Substitutions in a nanobody designed against FliT

The target is the flagellar protein FliT from Betaproteobacteria, possibly a single domain of it.

Target sequence: MNSFEIITIYEAILATTGQMLKAVQSADWENLIVLERECGRLTKILIINDESKMLSGELRQRKVEIIRQILADDAEIRTLTQPWMVQLQNILSNTVTNVGYFRHRTRQ

Starting nanobody: EVQLVESGGGLVQAGESLRLSCAASGSIANALLVGWYRQPPGKQREGVAAISSLDTTRYAESVKGRFAISKANAKNTVYLQMNSLRPEDTAVYYCKVFRDDVDYWGQGTQVTVSS

The two are predicted to dock like this:
Amino acid sequence: MNSFEIITIYEAILATTGQMLKAVQSADWENLIVLERECGRLTKILIINDESKMLSGELRQRKVEIIRQILADDAEIRTLTQPWMVQLQNILSNTVTNVGYFRHRTRQ
Amino acid sequence: EVQLVESGGGLVQAGESLRLSCAASGSIANALLVGWYRQPPGKQREGVAAISSLDTTRYAESVKGRFAISKANAKNTVYLQMNSLRPEDTAVYYCKVFRDDVDYWGQGTQVTVSS
Repeated sequence: MNSFEIITIYEAILATTGQMLKAVQSADWENLIVLERECGRLTKILIINDESKMLSGELRQRKVEIIRQILADDAEIRTLTQPWMVQLQNILSNTVTNVGYFRHRTRQ
Repeated sequence: EVQLVESGGGLVQAGESLRLSCAASGSIANALLVGWYRQPPGKQREGVAAISSLDTTRYAESVKGRFAISKANAKNTVYLQMNSLRPEDTAVYYCKVFRDDVDYWGQGTQVTVSS
């Protein structure tokens, strides 16, 4: 995979994290799951191919900027989803409170 | 296995438009990358445009604003709309599909832009 294609994948991942952020902000959890899965596919291909490539100065700068933006989106997604995970755990606990099942799993 | 056939190349005047087509023998809906490359006379093959499985596009700086890549999954076809053509766009144009960890290449179509 050449440098043009590697940068295309980085740009696709950034677009995906931007869409994931919008999905979180609108509580579109079905779309978030789909987007996370596609992001995973793109990331796996990038890991396999990126180690073998020396990018030119401008493309390397673009890669670094894309990675910074991806990490910013990821951090904001994590901040917004922590309250959602607490809400989801509360819903599940109300369903199985007397069994204690989810308390055991969450300690892991 | 995917076979790719390019069409739509030819001789045109500077400032005119062409649309290239790439017909695939198999589904391109699950392709991670689909793209157009060109080889100018006496030069190395270079990337022109690419579209990902999530419809994210990238263009070479020399063609931004003039070229547009698209795909029609129902037709297993990739397009390159080339507007405001210049003599330096003269090249053999190739389509490429990356699917299932395999690169598939077309045989190319000649585009010649005269001044």

Every structure and every change in binding described here comes from computation, not measurement. Numbering runs sequentially along each chain and follows no antibody scheme.

The starting design sits on a mostly helical face of FliT. In CDR1, the binder's N30 makes a backbone hydrogen bond to target R41, L32 rests on target I45, and L33 lies across target E5, T8 and I9. In CDR2, A50 meets target F4, L54 meets target T16 and E38, and T56 covers target A12. Binder R58 runs along target F4, I7 and T8 and forms a salt bridge with E11. Target E5 takes a hydrogen bond from framework Y37 and a salt bridge from K96 of CDR3, with the binder's like-charged D103 nearby. Also in CDR3, F98 lies against target M1 and I45.

Trial 1. Binding is examined for L33->T + A50->Q + F98->V, and the predicted result is a loss relative to the starting design. The variant cannot be placed reliably, so its contacts are unknown. The original side chains cover target E5, T8, I9, F4, M1 and I45. Shrinking two and making the third larger and polar plausibly spoils that nonpolar fit, though no single substitution can be blamed.

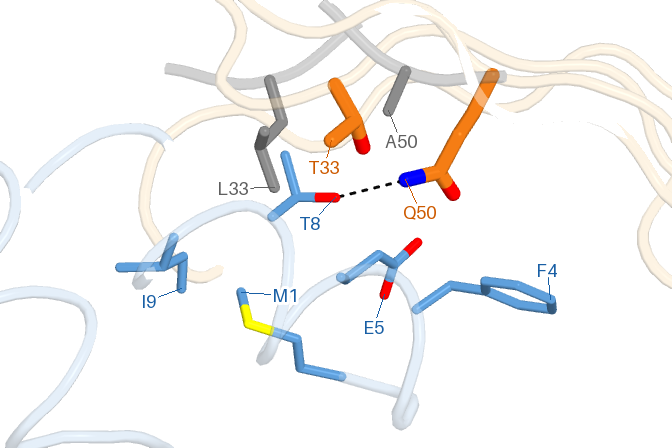
L33->T and A50->Q near target M1, F4, E5, T8 and I9, with old side chains gray, new ones orange and target residues blue. Each close-up shows one of several predicted models, with close polar atoms joined by dashes; the text counts only contacts that most of the models share.

Trial 2. The change is S53->L + L54->F, and the predicted verdict is destabilizing for binding. Beforehand, binder S53 only grazes target E38 and R41, while L54 rests on target T16 and E38. No dependable binding mode emerges afterward. Two bulkier neighbors may be more than this part of CDR2 can accommodate.

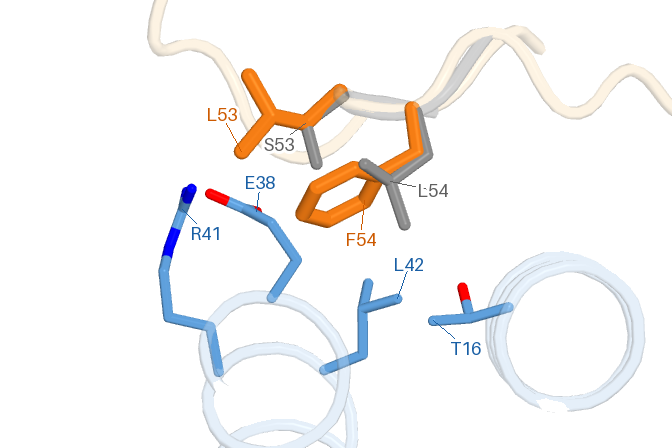
S53->L and L54->F near target T16, E38, R41 and L42, with the variant laid onto the earlier design's pose.

Trial 3. All told, L32->I + V34->A + R99->I is predicted to bind FliT more strongly. Binder I32 keeps the contact with target I45 and adds R41, perhaps because its branched shape suits that arginine's aliphatic stem. Positions 34 and 99 make no lasting contact before or after, and binder R58 loses its packing against target E11. The credit cannot be divided, and all three substitutions carry forward.

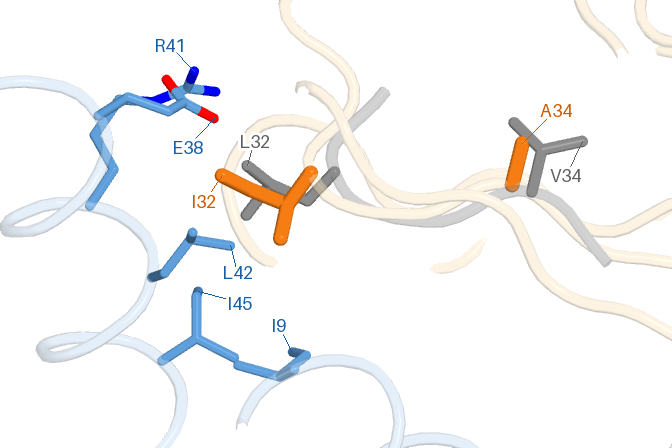
L32->I and V34->A, with target I9, E38, R41, L42 and I45.

Trial 4. For N30->D + A50->F, the computed call is greatly weakened binding relative to the best design so far. Binder N30 had a backbone hydrogen bond to target R41, and A50 sat against target F4 and T8. The variant has no trustworthy placement. A phenyl ring may crowd a space filled by a methyl group, but the new charge at 30 could also contribute.

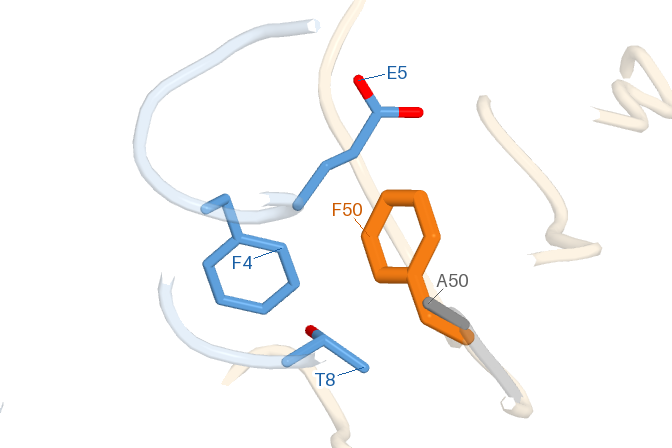
A50->F, with target F4, E5 and T8.

Trial 5. Binding is examined for T56->V + D101->N + V102->R, and the prediction is a gain. Binder V56 covers target E11 and A12 as threonine did, with a methyl in place of the hydroxyl. Position 101 still only brushes target I45 and I48, and 102 stays clear. The contacts do not explain the gain, though a less polar cover for A12 or a more positive CDR3 might help. All three are kept.

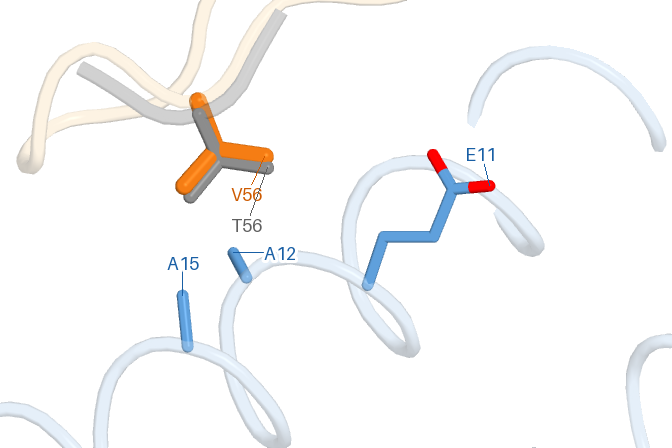
T56->V, with target E11, A12 and A15.

Trial 6. The change is I32->D + S53->K + V56->S, predicted to be strongly destabilizing for binding. Binder D32 gains a salt bridge with target R41 and still meets I45, but gives up L42. K53 trades a hydrogen bond to target E38 for a positive charge near R41. S56 retains target A12 but not E11. The binder also loses the N30 hydrogen bond and the L54 contact with target T16. The new ion pair apparently cannot repay these losses.

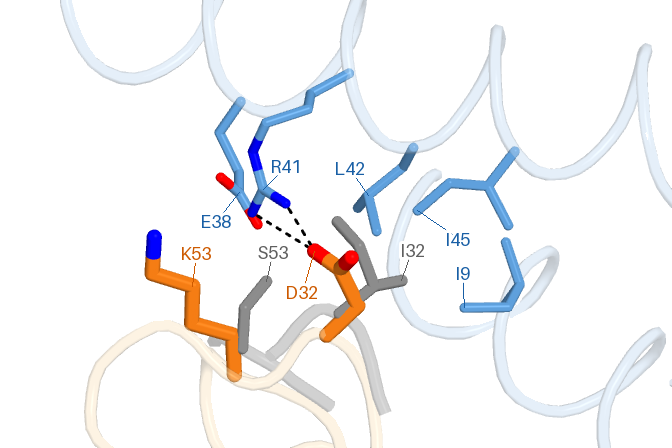
I32->D and S53->K, with target I9, E38, R41, L42 and I45.

Trial 7. All told, R58->M is predicted to bind far more weakly. Methionine lies along target F4, I7 and T8 just as the arginine's stem does, but it cannot form the salt bridge with target E11. With no other substitution involved, this is good evidence that the charged tip matters.

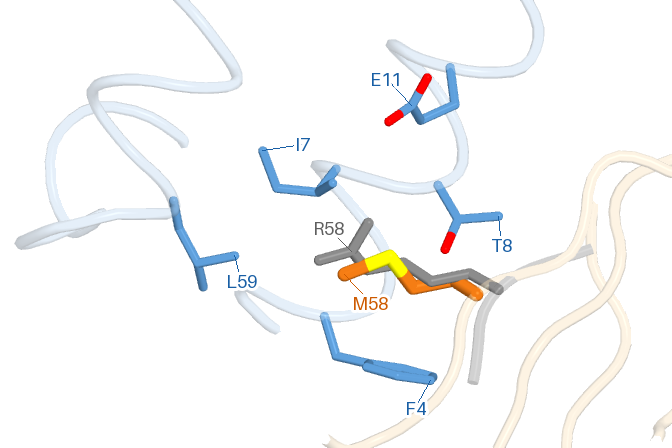
R58->M, with target F4, I7, T8, E11 and L59.

Trial 8. For L33->Y + S52->R + Y59->E, the computed call is much weaker binding. Binder L33 had rested on target E5 and T8, while S52 and Y59 lay at the edge of contact with target A12 and F4, respectively. The variant finds no reliable placement. Crowding by the larger residues at 33 and 52 is a possible cause, as is the new charge at 59.

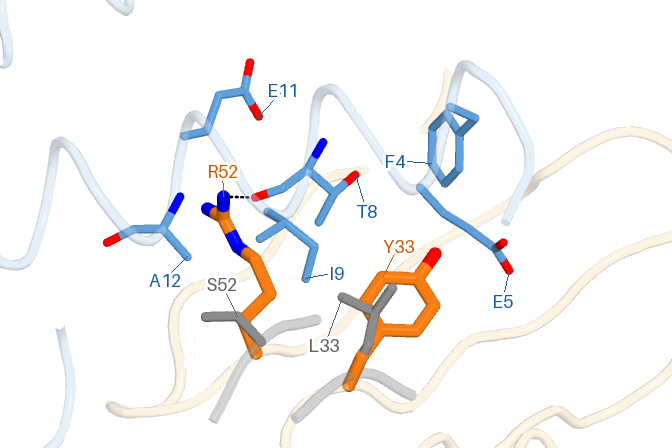
L33->Y and S52->R, with target F4, E5, T8, I9, E11 and A12.

Trial 9. Binding is examined for V56->I + T57->I, and the predicted result is a loss. Binder I56 keeps target E11 and A12 and extends to A15, while position 57 loses its faint touch on E11. The contacts offer little explanation. Either substitution might disturb CDR2, and reaching more of the target does not ensure a better fit.

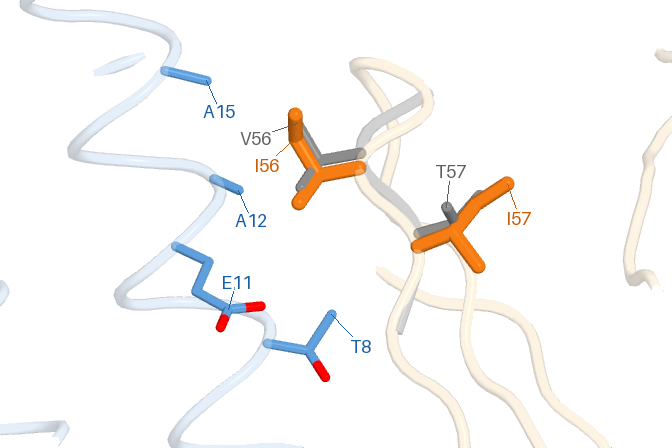
V56->I and T57->I, with target T8, E11, A12 and A15.

Trial 10. The change is N30->Y + S52->H + Y59->R, and the computed verdict is severely destabilizing for binding. No credible complex emerges, so the fate of the backbone bond from binder position 30 to target R41 is unknown. As in trial 8, a large residue replaces binder S52 beside target A12. Space there may be tight, but both trials also put a charge at 59.

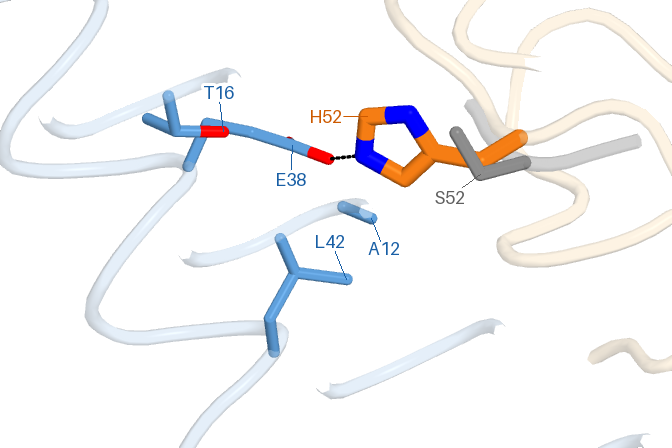
S52->H, with target A12, T16, E38 and L42.

Trial 11. All told, F98->L is predicted to bind about as well as the best design so far. The binder's phenylalanine lies against target M1 and I45, whereas leucine only skims them. Close aromatic contact here therefore seems to add little. F98 stays.

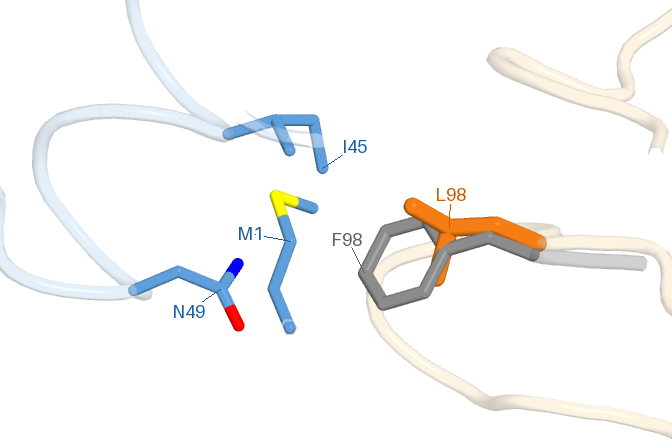
F98->L, with target M1, I45 and N49.

Trial 12. For S52->A + N101->G, the computed call is improved binding. Binder A52 lightly touches target T8 as well as A12, and G101 drops the faint contacts with target I45 and I48. Nearby, binder S53 now nestles against target E38 and L42, and L54 exchanges target E38 for A15. Losing the hydroxyl at 52 may let CDR2 settle differently, although the glycine could also be responsible. Both carry forward.

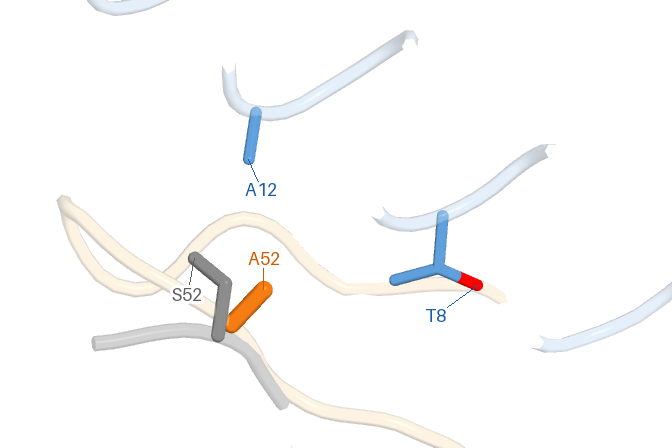
S52->A, with target T8 and A12.

Trial 13. Binding is examined for I32->L + T57->P + R58->M, and the prediction is a large loss. Binder position 32 meets target R41 and I45 with either side chain, and P57 loses a marginal contact with target E11. M58 keeps target F4, I7 and T8 and removes a like-charge approach to target R62, but again forfeits the E11 salt bridge. Given trial 7, that alone could account for the result.

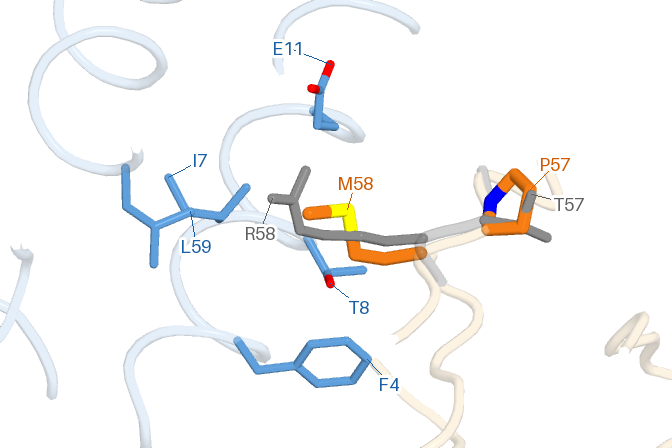
R58->M and T57->P, with target F4, I7, T8, E11 and L59.

Trial 14. The change is Y59->F, and the predicted verdict is roughly neutral for binding. Either ring makes only glancing contact with target F4, so the hydroxyl appears to do little at the interface. The binder keeps Y59.

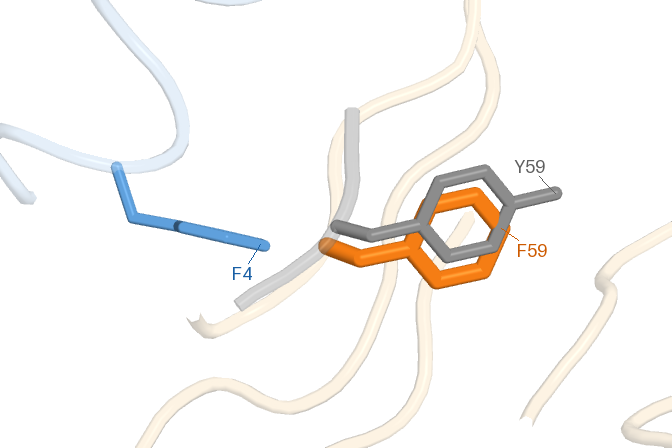
Y59->F, with target F4.

Trial 15. All told, L54->Y is predicted to bind more weakly. The binder's leucine rests on target A15, T16 and Q19. Tyrosine keeps T16 and Q19 and reaches target L35 and E38, but leaves A15, while binder S53 loses target L42. The ring seems to gain reach at the expense of the loop's fit, consistent with trial 2, which included phenylalanine here.

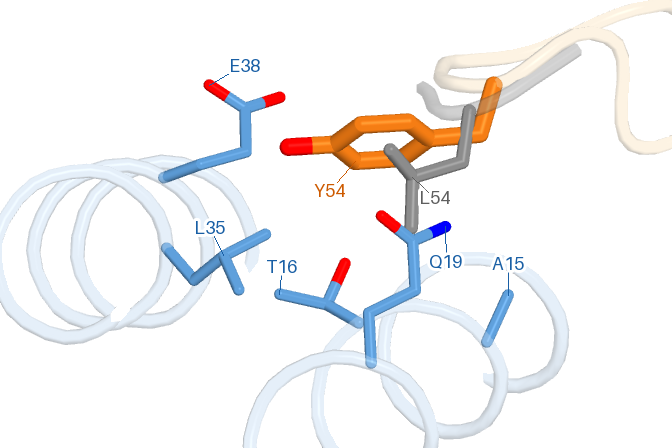
L54->Y, with target A15, T16, Q19, L35 and E38.

Trial 16. For A50->V, the computed call is improved binding. Valine meets the same target residues as alanine, F4 and T8, while binder L33 loses its contact with T8. A slightly larger nonpolar group probably fills this space better, whereas the glutamine and phenylalanine tried earlier in combinations may have been too polar or too big. V50 is kept.

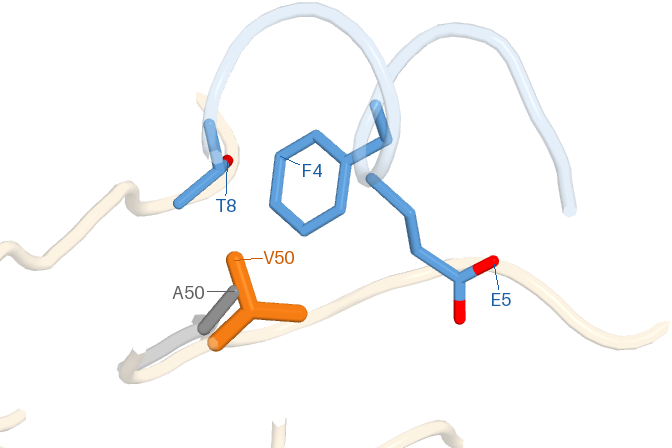
A50->V, with target F4, E5 and T8.

Trial 17. Binding is examined for I32->F, and the predicted result is a loss. The binder's isoleucine contacts target R41, L42 and I45, while phenylalanine keeps R41 and I45 but misses L42. A flat ring seems to suit this patch less well than a compact, branched side chain.

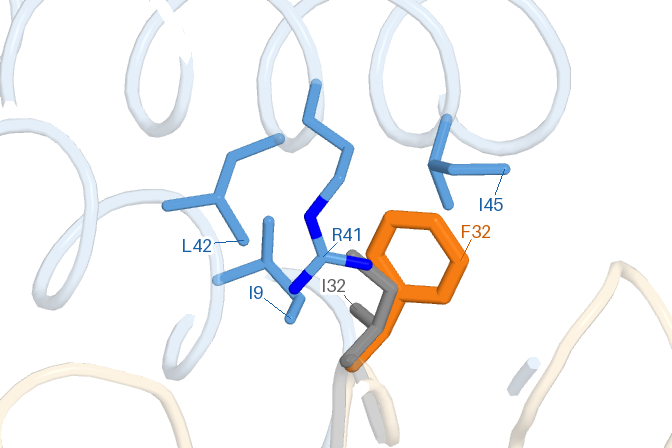
I32->F, with target I9, R41, L42 and I45.

Trial 18. The change is L33->K, predicted to be strongly destabilizing for binding. Lysine forms a salt bridge with target E5 but gives up leucine's close fit against E5 and I9, and binder I32 loses target L42. Since binder K96 already pairs with E5, another positive charge probably offers little in return for the lost nonpolar contact.

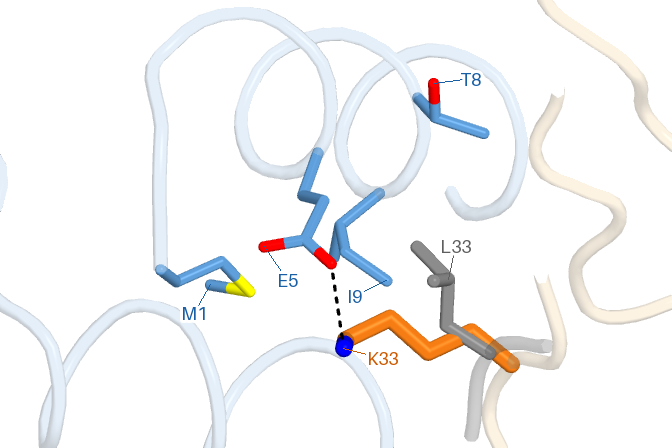
L33->K, with target M1, E5, T8 and I9.

The best design overall is the one from trial 16. It has a confidently modelled interface and is predicted to bind far better than the start. Its net substitutions are L32->I + V34->A + A50->V + S52->A + T56->V + R99->I + D101->G + V102->R.

Final nanobody: EVQLVESGGGLVQAGESLRLSCAASGSIANAILAGWYRQPPGKQREGVAVIASLDVTRYAESVKGRFAISKANAKNTVYLQMNSLRPEDTAVYYCKVFIDGRDYWGQGTQVTVSS

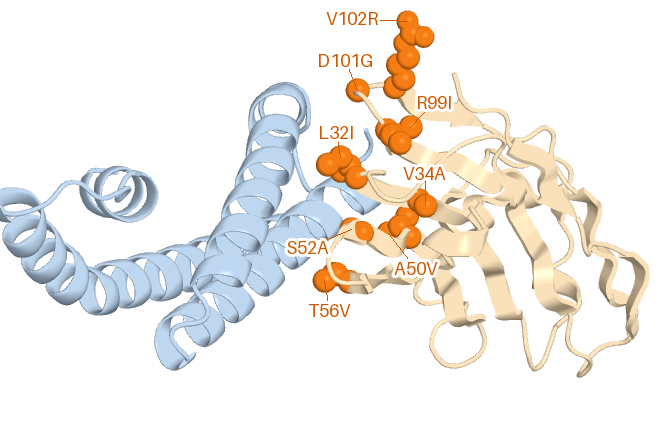
The final complex, with the target pale blue, the binder pale orange and side chains that differ from the start shown as orange spheres.

The predictions favor a binder that covers FliT's helices with modestly sized aliphatic side chains. Single substitutions support isoleucine at 32 against target R41, L42 and I45, leucine at 33 against target E5 and I9, valine at 50 against target F4 and T8, and leucine at 54 against target A15, T16 and Q19. Alanine at 52 and valine at 56, both near target A12, are favored only as parts of combinations.

The best-supported polar feature is binder R58, with its stem along target F4, I7 and T8 and its charge paired with E11. The final model also has binder Y37 and K96 engaging target E5, S53 hydrogen bonding to target E38, and a backbone bond from N30 to target R41, though none of these is tested alone. Position 59 tolerates phenylalanine, and 98 tolerates leucine.

The predictions argue against removing the charge at 58, placing aromatic rings at 32 or 54, and trading nonpolar contact for a salt bridge at 33 or, less certainly, 32. Large side chains at 50, 52 and 53 also look unfavorable, although they appear only alongside other substitutions.